The target is the Rho-binding antiterminator from Oscillospiraceae.

Target sequence: MKTYTVNQTEICIEGITRTTYGLTGETVEISDISLDREKVEALAERCSRLEVSECHLYDIVEDSYGLPL

Starting minibinder: SEDIKKQPSYKKIRLLIRKFVRALVYENNPELAREYLSEIKEELRESPELKEFVLEYLRHIFVLFPDLSDEEAKKIVEALEKYINQ

The predicted pose of the binder on its target:
Amino acid sequence: MKTYTVNQTEICIEGITRTTYGLTGETVEISDISLDREKVEALAERCSRLEVSECHLYDIVEDSYGLPL
Amino acid sequence: SEDIKKQPSYKKIRLLIRKFVRALVYENNPELAREYLSEIKEELRESPELKEFVLEYLRHIFVLFPDLSDEEAKKIVEALEKYINQ
């Protein structure tokens, strides 16, 4: 009953290509949330389990940067 | 509804909610937590149109606090909703 999955894209940081991770929902996609795959996987699991509405997903992601988890 | 969420008060209330949870749950500082609750209520008194958006956000904020069980998170949300609705 999962509604969010992890996506990955490549970014270039000071000439170094790195894999970055984001969230994909039914109609919303957020790229480049974190370089830490495990953090984004845990976030996807929690958002899916708690059935986070897609209209609040950006707020949740933005607020995740404000506090260490 | 997107214009309402762009108000500076909405972002401030979201921050105050996170500070409240942190003070109450992780810092065991109920006096500081009560100060944050008071600030949240004052902000909502000045911007009552934000109330429904804040209540909906509360249902999802505990995604960010994995140390809380779903049952504990629901109790905290219900207490906040009751306080806000006074």

All structures here are models, and every binding outcome is a prediction drawn from them rather than a measurement.

## Round 1: R14Y

In the starting design, our first reference, the binder's Arg14 on helix 2 forms salt bridges with the target's Asp59, Glu62 and Asp63. If the budget only covers variants predicted to bind better, does R14Y qualify?

Result: It doesn't; predicted binding goes down. The model finds no convincing placement for the variant, probably because neutral tyrosine cannot replace a positive charge facing an acidic patch.

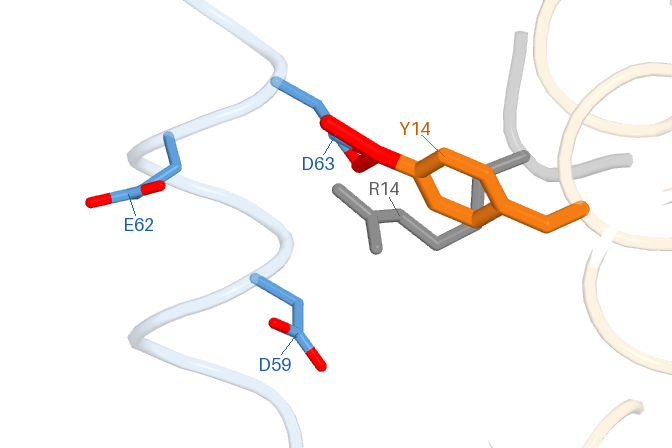
R14Y beside the target's Asp59, Glu62 and Asp63, with the old side chain gray, the new one orange and target residues blue. The close-ups each come from a single predicted structure, whose polar contacts are dashed; only those that persist from model to model count as bonds in the text.

## Round 2: K75R

The binder's Lys75, on helix 5, has no lasting contact with the target. Suppose K75R were present. Would the design become a poorer binder?

Result: No, it is predicted to be about as good as before. Arginine keeps the charge and also stays clear of the target. The salt bridge from the binder's Asp70 to the target's Arg49 disappears at no apparent cost. The reference stays.

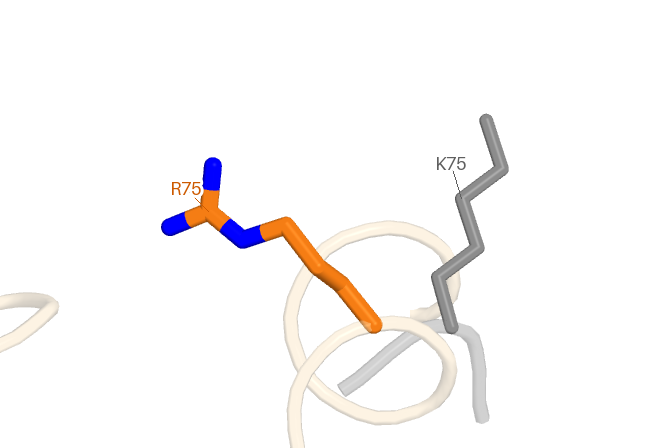
K75R, with no target residue near enough to draw.

## Round 3: E56S+L64F

On binder helix 4, Glu56 rests against the target's His56, while Leu64 lies against the target's Ile60, Asp63 and Ser64. In which direction does E56S+L64F push binding?

Result: Sharply upward in the prediction, and this variant becomes the reference. The binder's Ser56 hydrogen-bonds to the target's His56. Its Phe64 keeps leucine's partners and also reaches the target's Leu67. A larger ring may fill this hydrophobic surface better, and serine removes a negative charge facing an acidic target, but we cannot divide the credit between them.

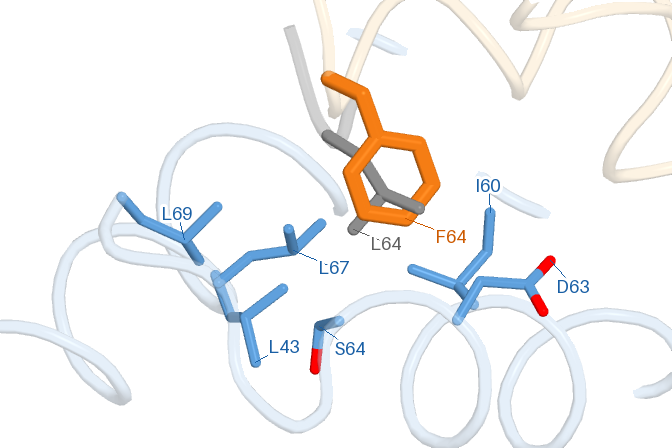
L64F among the target's Leu43, Ile60, Asp63, Ser64, Leu67 and Leu69.

## Round 4: R59K

The binder's Arg59, on helix 4, only grazes the target's Ser53. Judge the R59K variant: does binding drop?

Result: Yes, predicted binding drops. Lysine makes no lasting target contact. Elsewhere, the binder's Tyr57 slips off the target's His56, while its Arg14 gains packing against the target's Asp63. Arginine's longer reach may matter, though such a faint contact hardly explains the loss.

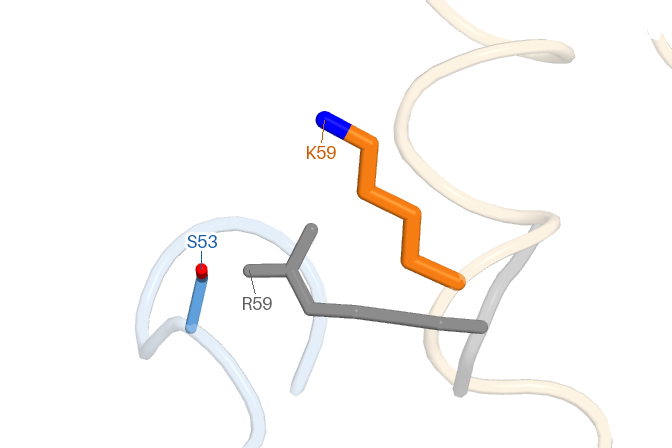
R59K near the target's Ser53.

## Round 5: V63T

The binder's Val63, on helix 4, nestles against the target's Arg46, Leu50 and Ile60, and its backbone hydrogen-bonds to that arginine. Does V63T earn a place on a shortlist of improved binders?

Result: It doesn't; predicted binding falls steeply, and no reliable complex emerges. Threonine has nearly valine's shape but trades a methyl for a hydroxyl. The likely problem is burying that polar group on a greasy surface.

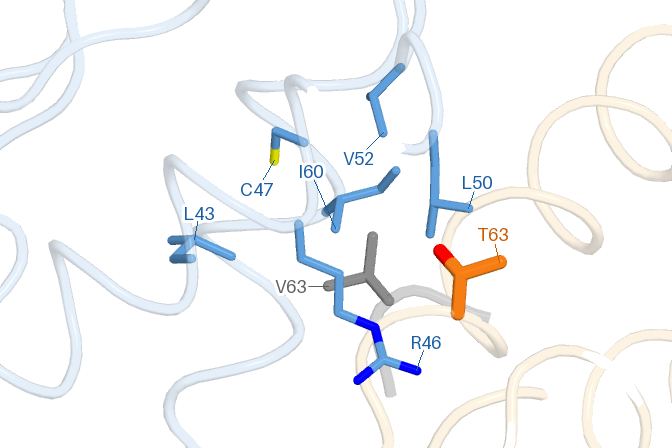
V63T with the target's Leu43, Arg46, Cys47, Leu50, Val52 and Ile60.

## Round 6: L44V

The binder's Leu44 sits on helix 3 and makes no regular contact with the target. With L44V present, would the design be a poorer binder?

Result: Yes, a much poorer one by prediction. Valine doesn't reach the target either, yet the interface rearranges. The binder's Lys11 loses the target's Glu62 and its Pro66 leaves the target's Arg46, while its Tyr26 and Phe53 find new contacts. The effect looks indirect: valine is shorter and less suited to helices, so it may change how the binder's own helices fit together.

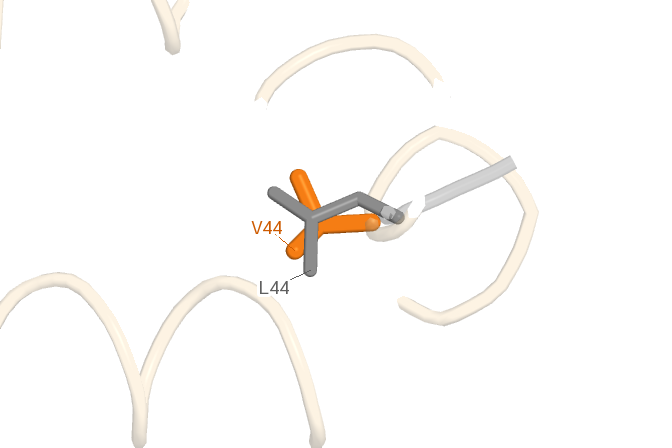
L44V, with no target residue within drawing range.

## Round 7: Y10E+Y57V

The binder's Tyr10, on helix 2, touches and hydrogen-bonds to the target's Asp59. Its Tyr57, on helix 4, lies against the target's His56 and Ile60 and hydrogen-bonds to Asp63. Which way does Y10E+Y57V move binding?

Result: Far downward in the model, which cannot settle on a binding pose. Glutamate would put a negative charge beside the target's Asp59, and valine has neither tyrosine's ring nor its hydroxyl. Either mutation could be responsible.

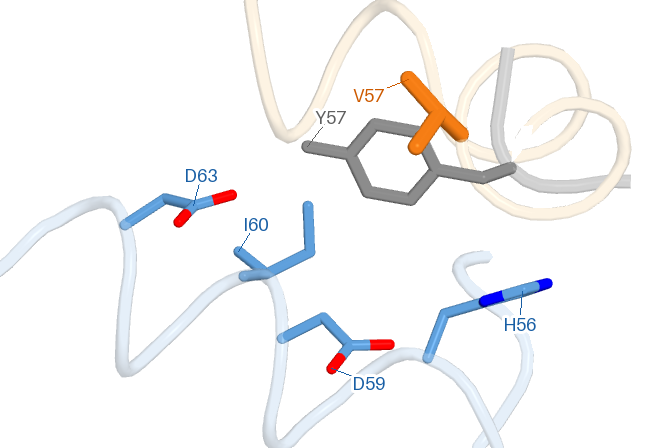
Y57V overlaid on the earlier design's pose, with the target's His56, Asp59, Ile60 and Asp63.

## Round 8: R14Y

R14Y returns, now on the reference carrying E56S+L64F, where the binder's Arg14 still pairs with the target's Asp59, Glu62 and Asp63. Does binding drop in this setting?

Result: Yes, predicted binding drops heavily, again without a trustworthy pose. The gains on binder helix 4 apparently cannot make up for losing these salt bridges.

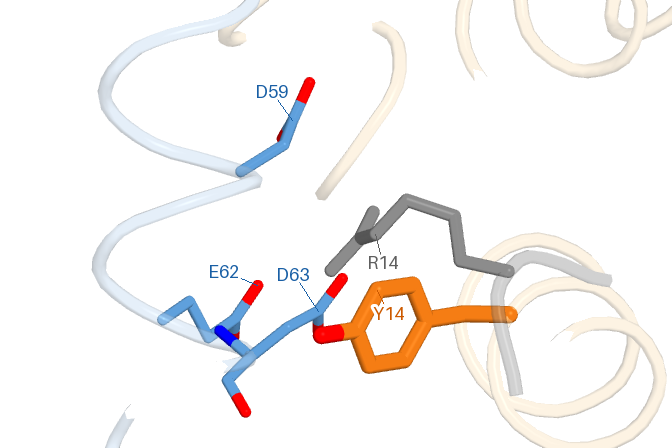
R14Y overlaid on the earlier design's pose, with the target's Asp59, Glu62 and Asp63.

## Round 9: S56D+R59K

The binder's Ser56 hydrogen-bonds to the target's His56, and its Arg59 brushes the target's Ser53. If only improvements make the cut, does S56D+R59K qualify?

Result: It doesn't; predicted binding goes down a long way. The binder's Asp56 keeps the hydrogen bond, while its Lys59 again loses touch with the target. R59K alone cost less on this same reference, so aspartate probably adds to the damage, perhaps by bringing back the negative charge that E56S removed.

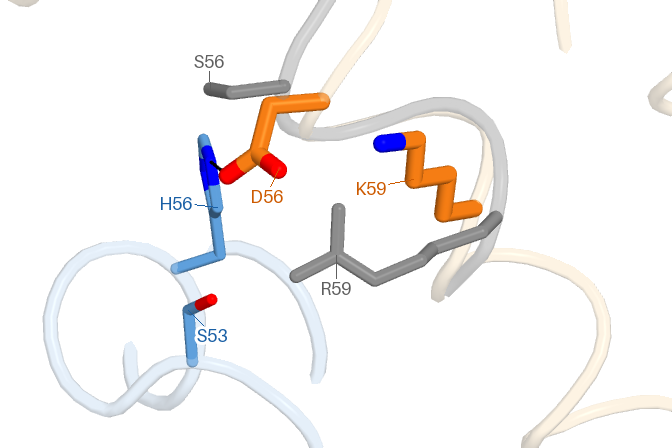
S56D+R59K with the target's Ser53 and His56.

## Round 10: R14E

Suppose R14E reversed the charge of the binder's Arg14, the partner of the target's Asp59, Glu62 and Asp63. Would the design become a poorer binder?

Result: Yes, it is predicted to be far poorer, with no dependable docking. Glutamate gives up the salt bridges and should be repelled by the acidic patch. Together with the tyrosine results, this points to a need for positive charge here.

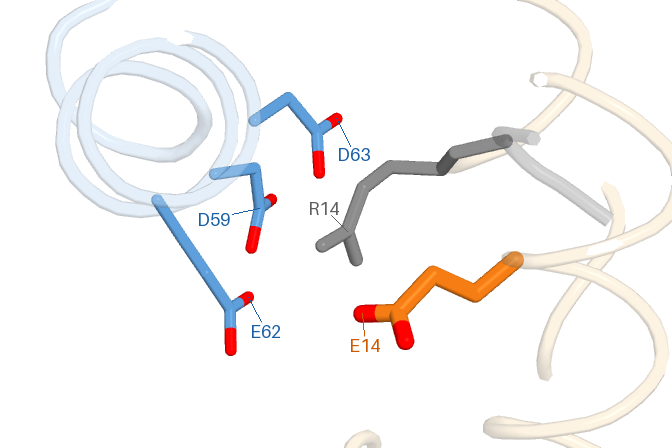
R14E overlaid on the earlier design's pose, with the target's Asp59, Glu62 and Asp63.

## Round 11: A73R

The binder's Ala73, on helix 5, has no consistent contact with the target. In which direction does A73R push binding?

Result: Upward in the prediction, and A73R joins the reference. The binder's Arg14 gains packing against the target's Asp63, but the new arginine itself lands near the target's Arg49, a like charge. These contacts don't readily explain the gain. One possibility is that extra positive charge suits a target that is acidic overall.

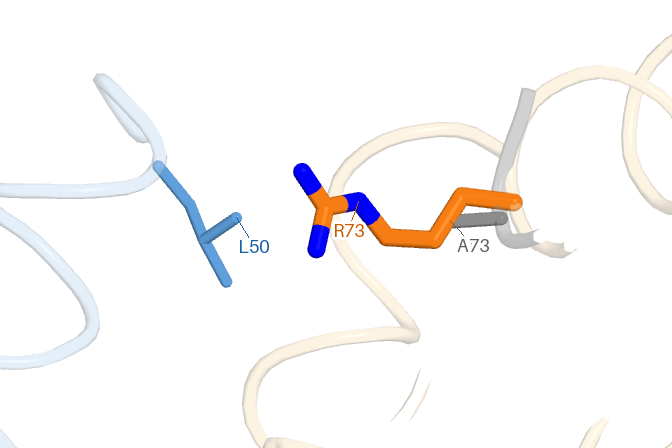
A73R beside the target's Leu50.

## Round 12: Y57V

The binder's Tyr57 now spreads across the target's His56, Asp59 and Ile60 and hydrogen-bonds to Asp63. Judge Y57V on its own: does binding drop?

Result: Yes, predicted binding plunges, and the model offers no credible complex. Valine is probably too small to cover this stretch of target helix, and its side chain cannot hydrogen-bond. This mutation could account for round 7 by itself, leaving the effect of Y10E unknown.

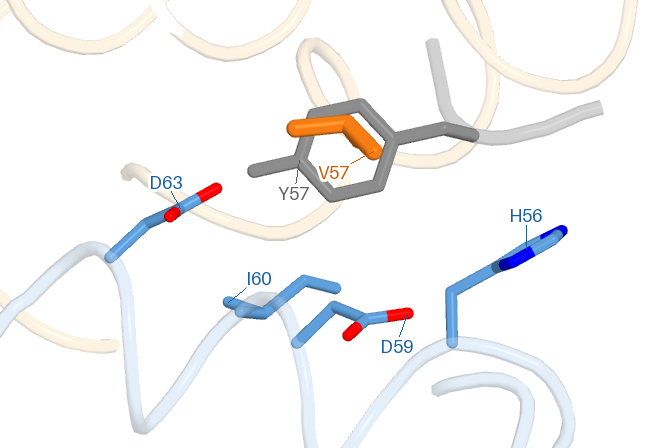
Y57V with the target's His56, Asp59, Ile60 and Asp63.

## Round 13: H60D

The binder's His60, on helix 4, touches the target's Val52 and His56 and hydrogen-bonds to the backbone of Ser53. On a budget reserved for better binders, does H60D qualify?

Result: It qualifies; predicted binding goes up, and H60D enters the reference. Aspartate gives up the target's His56 but keeps Val52, and it now hydrogen-bonds to both the backbone and the side chain of Ser53. A short carboxylate seems well suited to the donors on this loop.

Elsewhere, the binder's Tyr26 settles on the target's Leu67 and Pro68, and its Phe53 on the target's Cys55. Some contacts fade, including the salt bridge from the binder's Arg18 to the target's Asp63.

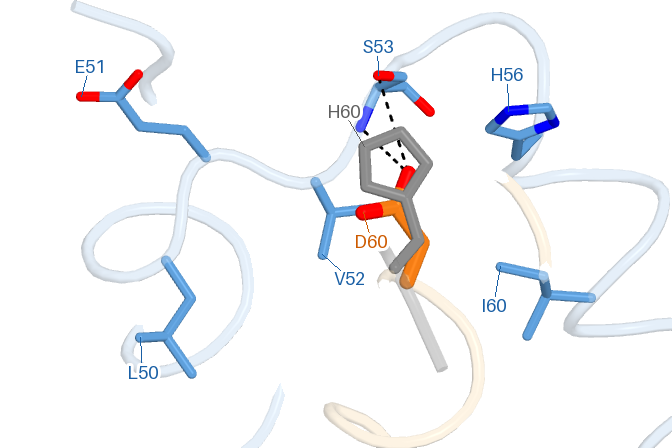
H60D with the target's Leu50, Glu51, Val52, Ser53, His56 and Ile60.

## Round 14: R18E+Y26D

On binder helix 2, Arg18 now only skims the target's Asp63, while Tyr26 rests on the target's Leu67 and Pro68. Would R18E+Y26D make this a poorer binder?

Result: Yes, a poorer one in the model. The binder's Glu18 stays marginally in touch with the target's Asp63, now charge against like charge, and its Asp26 just brushes the target's Leu67. The binder's Arg14 also loses its packing on the target's Asp63. Repulsion and lost hydrophobic contact are both plausible causes, and this pair cannot separate them.

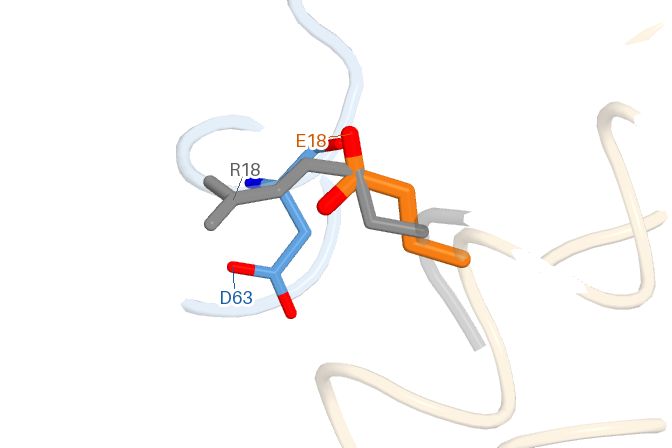
R18E near the target's Asp63.

## Round 15: F64H

In the current reference, the binder's Phe64 sits in a hydrophobic pocket formed by the target's Leu43, Cys47, Leu57, Ile60, Val61 and Leu69, with a backbone hydrogen bond to Arg46. Where does F64H send binding?

Result: Steeply downward, the model predicts. Histidine touches the target's Ile60, Ser64 and Leu67 instead of filling the pocket, and the binder's Asp60 loses its bond to the side chain of the target's Ser53. A smaller, polar ring is probably too costly to bury among these side chains.

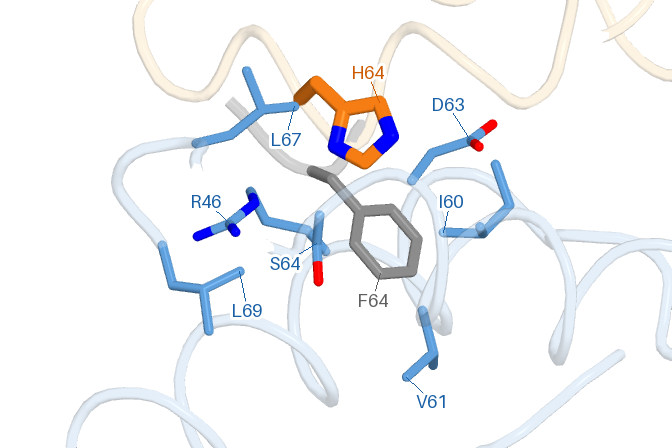
F64H with the target's Arg46, Ile60, Val61, Asp63, Ser64, Leu67 and Leu69.

## Round 16: V63D

The binder's Val63 now lies against the target's Arg46, Cys47, Leu50 and Val52, keeping its backbone hydrogen bond to the arginine. Does binding drop with V63D?

Result: Yes, predicted binding drops sharply, and no convincing pose remains. The target's Arg46 might look like a partner for aspartate, but the surroundings are mostly nonpolar. As with threonine, burying a polar group is the likely penalty.

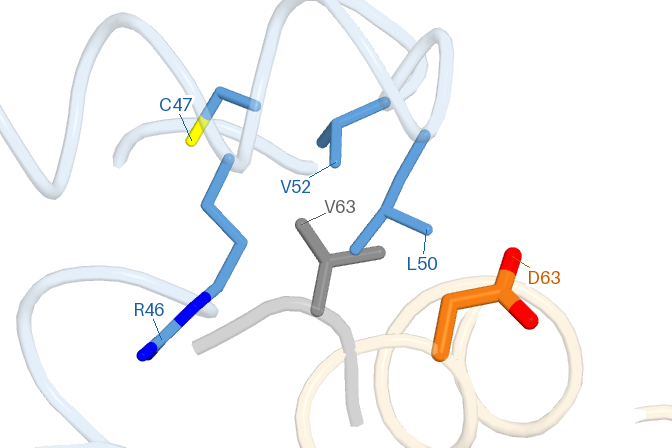
V63D with the target's Arg46, Cys47, Leu50 and Val52.

## Round 17: Y26V

The binder's Tyr26 leans on Leu67 and Pro68 in the target's C-terminal tail. Does Y26V count as an improvement worth paying for?

Result: It doesn't; predicted binding is flat, so the reference keeps tyrosine. Valine still touches the target's Pro68, and the binder's Phe65 picks up the target's Leu67, which may make up for the missing ring.

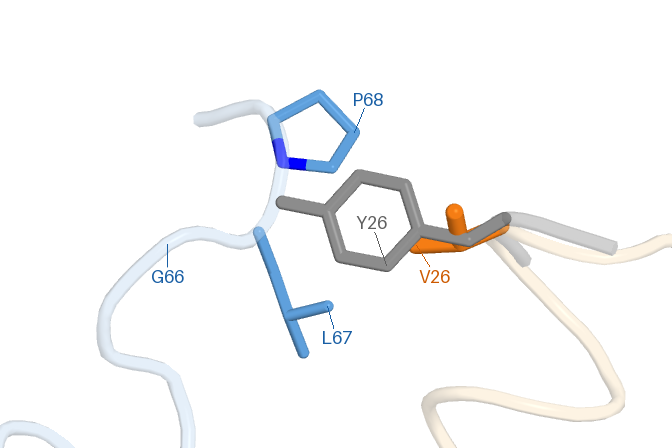
Y26V with the target's Gly66, Leu67 and Pro68.

## Round 18: Y26W

Suppose Y26W instead enlarged the binder's Tyr26, still resting on the target's Leu67 and Pro68. Would the design become a poorer binder?

Result: No, the model rates it about as good as before, and tyrosine stays. Tryptophan keeps the same partners, and the binder's Phe65 again meets the target's Leu67. Since valine and tryptophan fare alike, size seems to matter little at this edge of the interface.

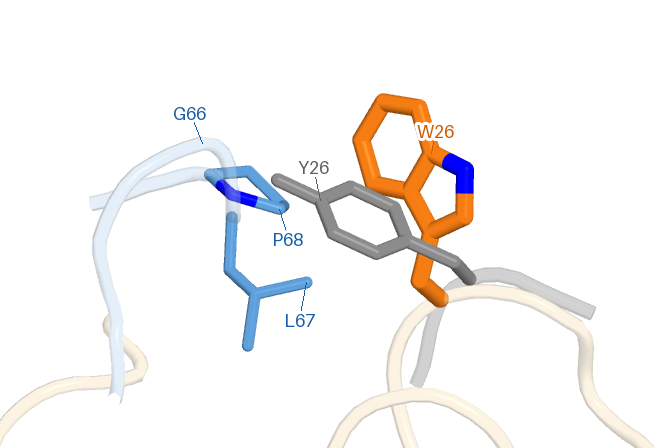
Y26W with the target's Gly66, Leu67 and Pro68.

## Round 19: D60I

The binder's Asp60 touches the target's Val52 and hydrogen-bonds to the backbone and side chain of Ser53. In which direction does D60I push binding?

Result: Strongly downward in the prediction. Isoleucine packs against the target's Val52, His56 and Ile60, but the hydrogen bonds vanish and the binder shifts. Its Lys11 and Arg18 regain salt bridges, while its Tyr26 and Phe53 lose packing. Histidine and aspartate both bonded to the target's Ser53, which suggests that this polar link helps hold the binder in position.

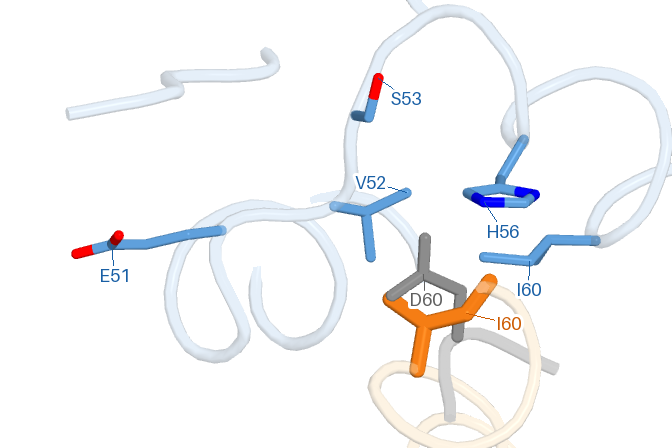
D60I with the target's Glu51, Val52, Ser53, His56 and Ile60.

## What this target wants from a binder

The best design is the reference from round 13, carrying E56S+H60D+L64F+A73R. It is predicted to bind far better than the starting design, and its interface is modeled with confidence.

Final sequence: SEDIKKQPSYKKIRLLIRKFVRALVYENNPELAREYLSEIKEELRESPELKEFVLSYLRDIFVFFPDLSDEERKKIVEALEKYINQ

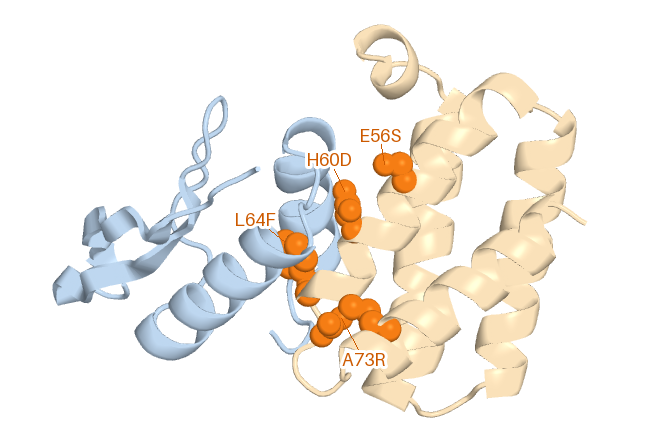
The final complex, with the target pale blue, the binder pale orange and side chains that differ from the start as orange spheres.

The predictions favor a hydrophobic anchor on binder helix 4: Phe64 in the pocket around the target's Leu43, Leu57 and Val61, with Val63 beside the target's Leu50 and Val52. Every polar replacement tried at these positions is heavily penalized.

Along the same helix, they favor binder side chains that can hydrogen-bond. Tyr57 covers the target's helix and reaches its Asp63, Asp60 holds the target's Ser53, and a small, neutral Ser56 appears to suit the target's His56.

Opposite the target's Asp59, Glu62 and Asp63, the predictions favor the positive charge of the binder's Arg14, with its Lys5 and Tyr10 also engaging Asp59. Acidic residues are best kept away from this patch. The models also prefer arginine at binder positions 59 and 73, for less clear reasons.

Binder position 26 tolerates valine or tryptophan, and position 75 takes either lysine or arginine. Distance from the target is no guarantee of freedom, though: the binder's Leu44 makes no steady contact with it, yet the predictions strongly favor keeping leucine over valine.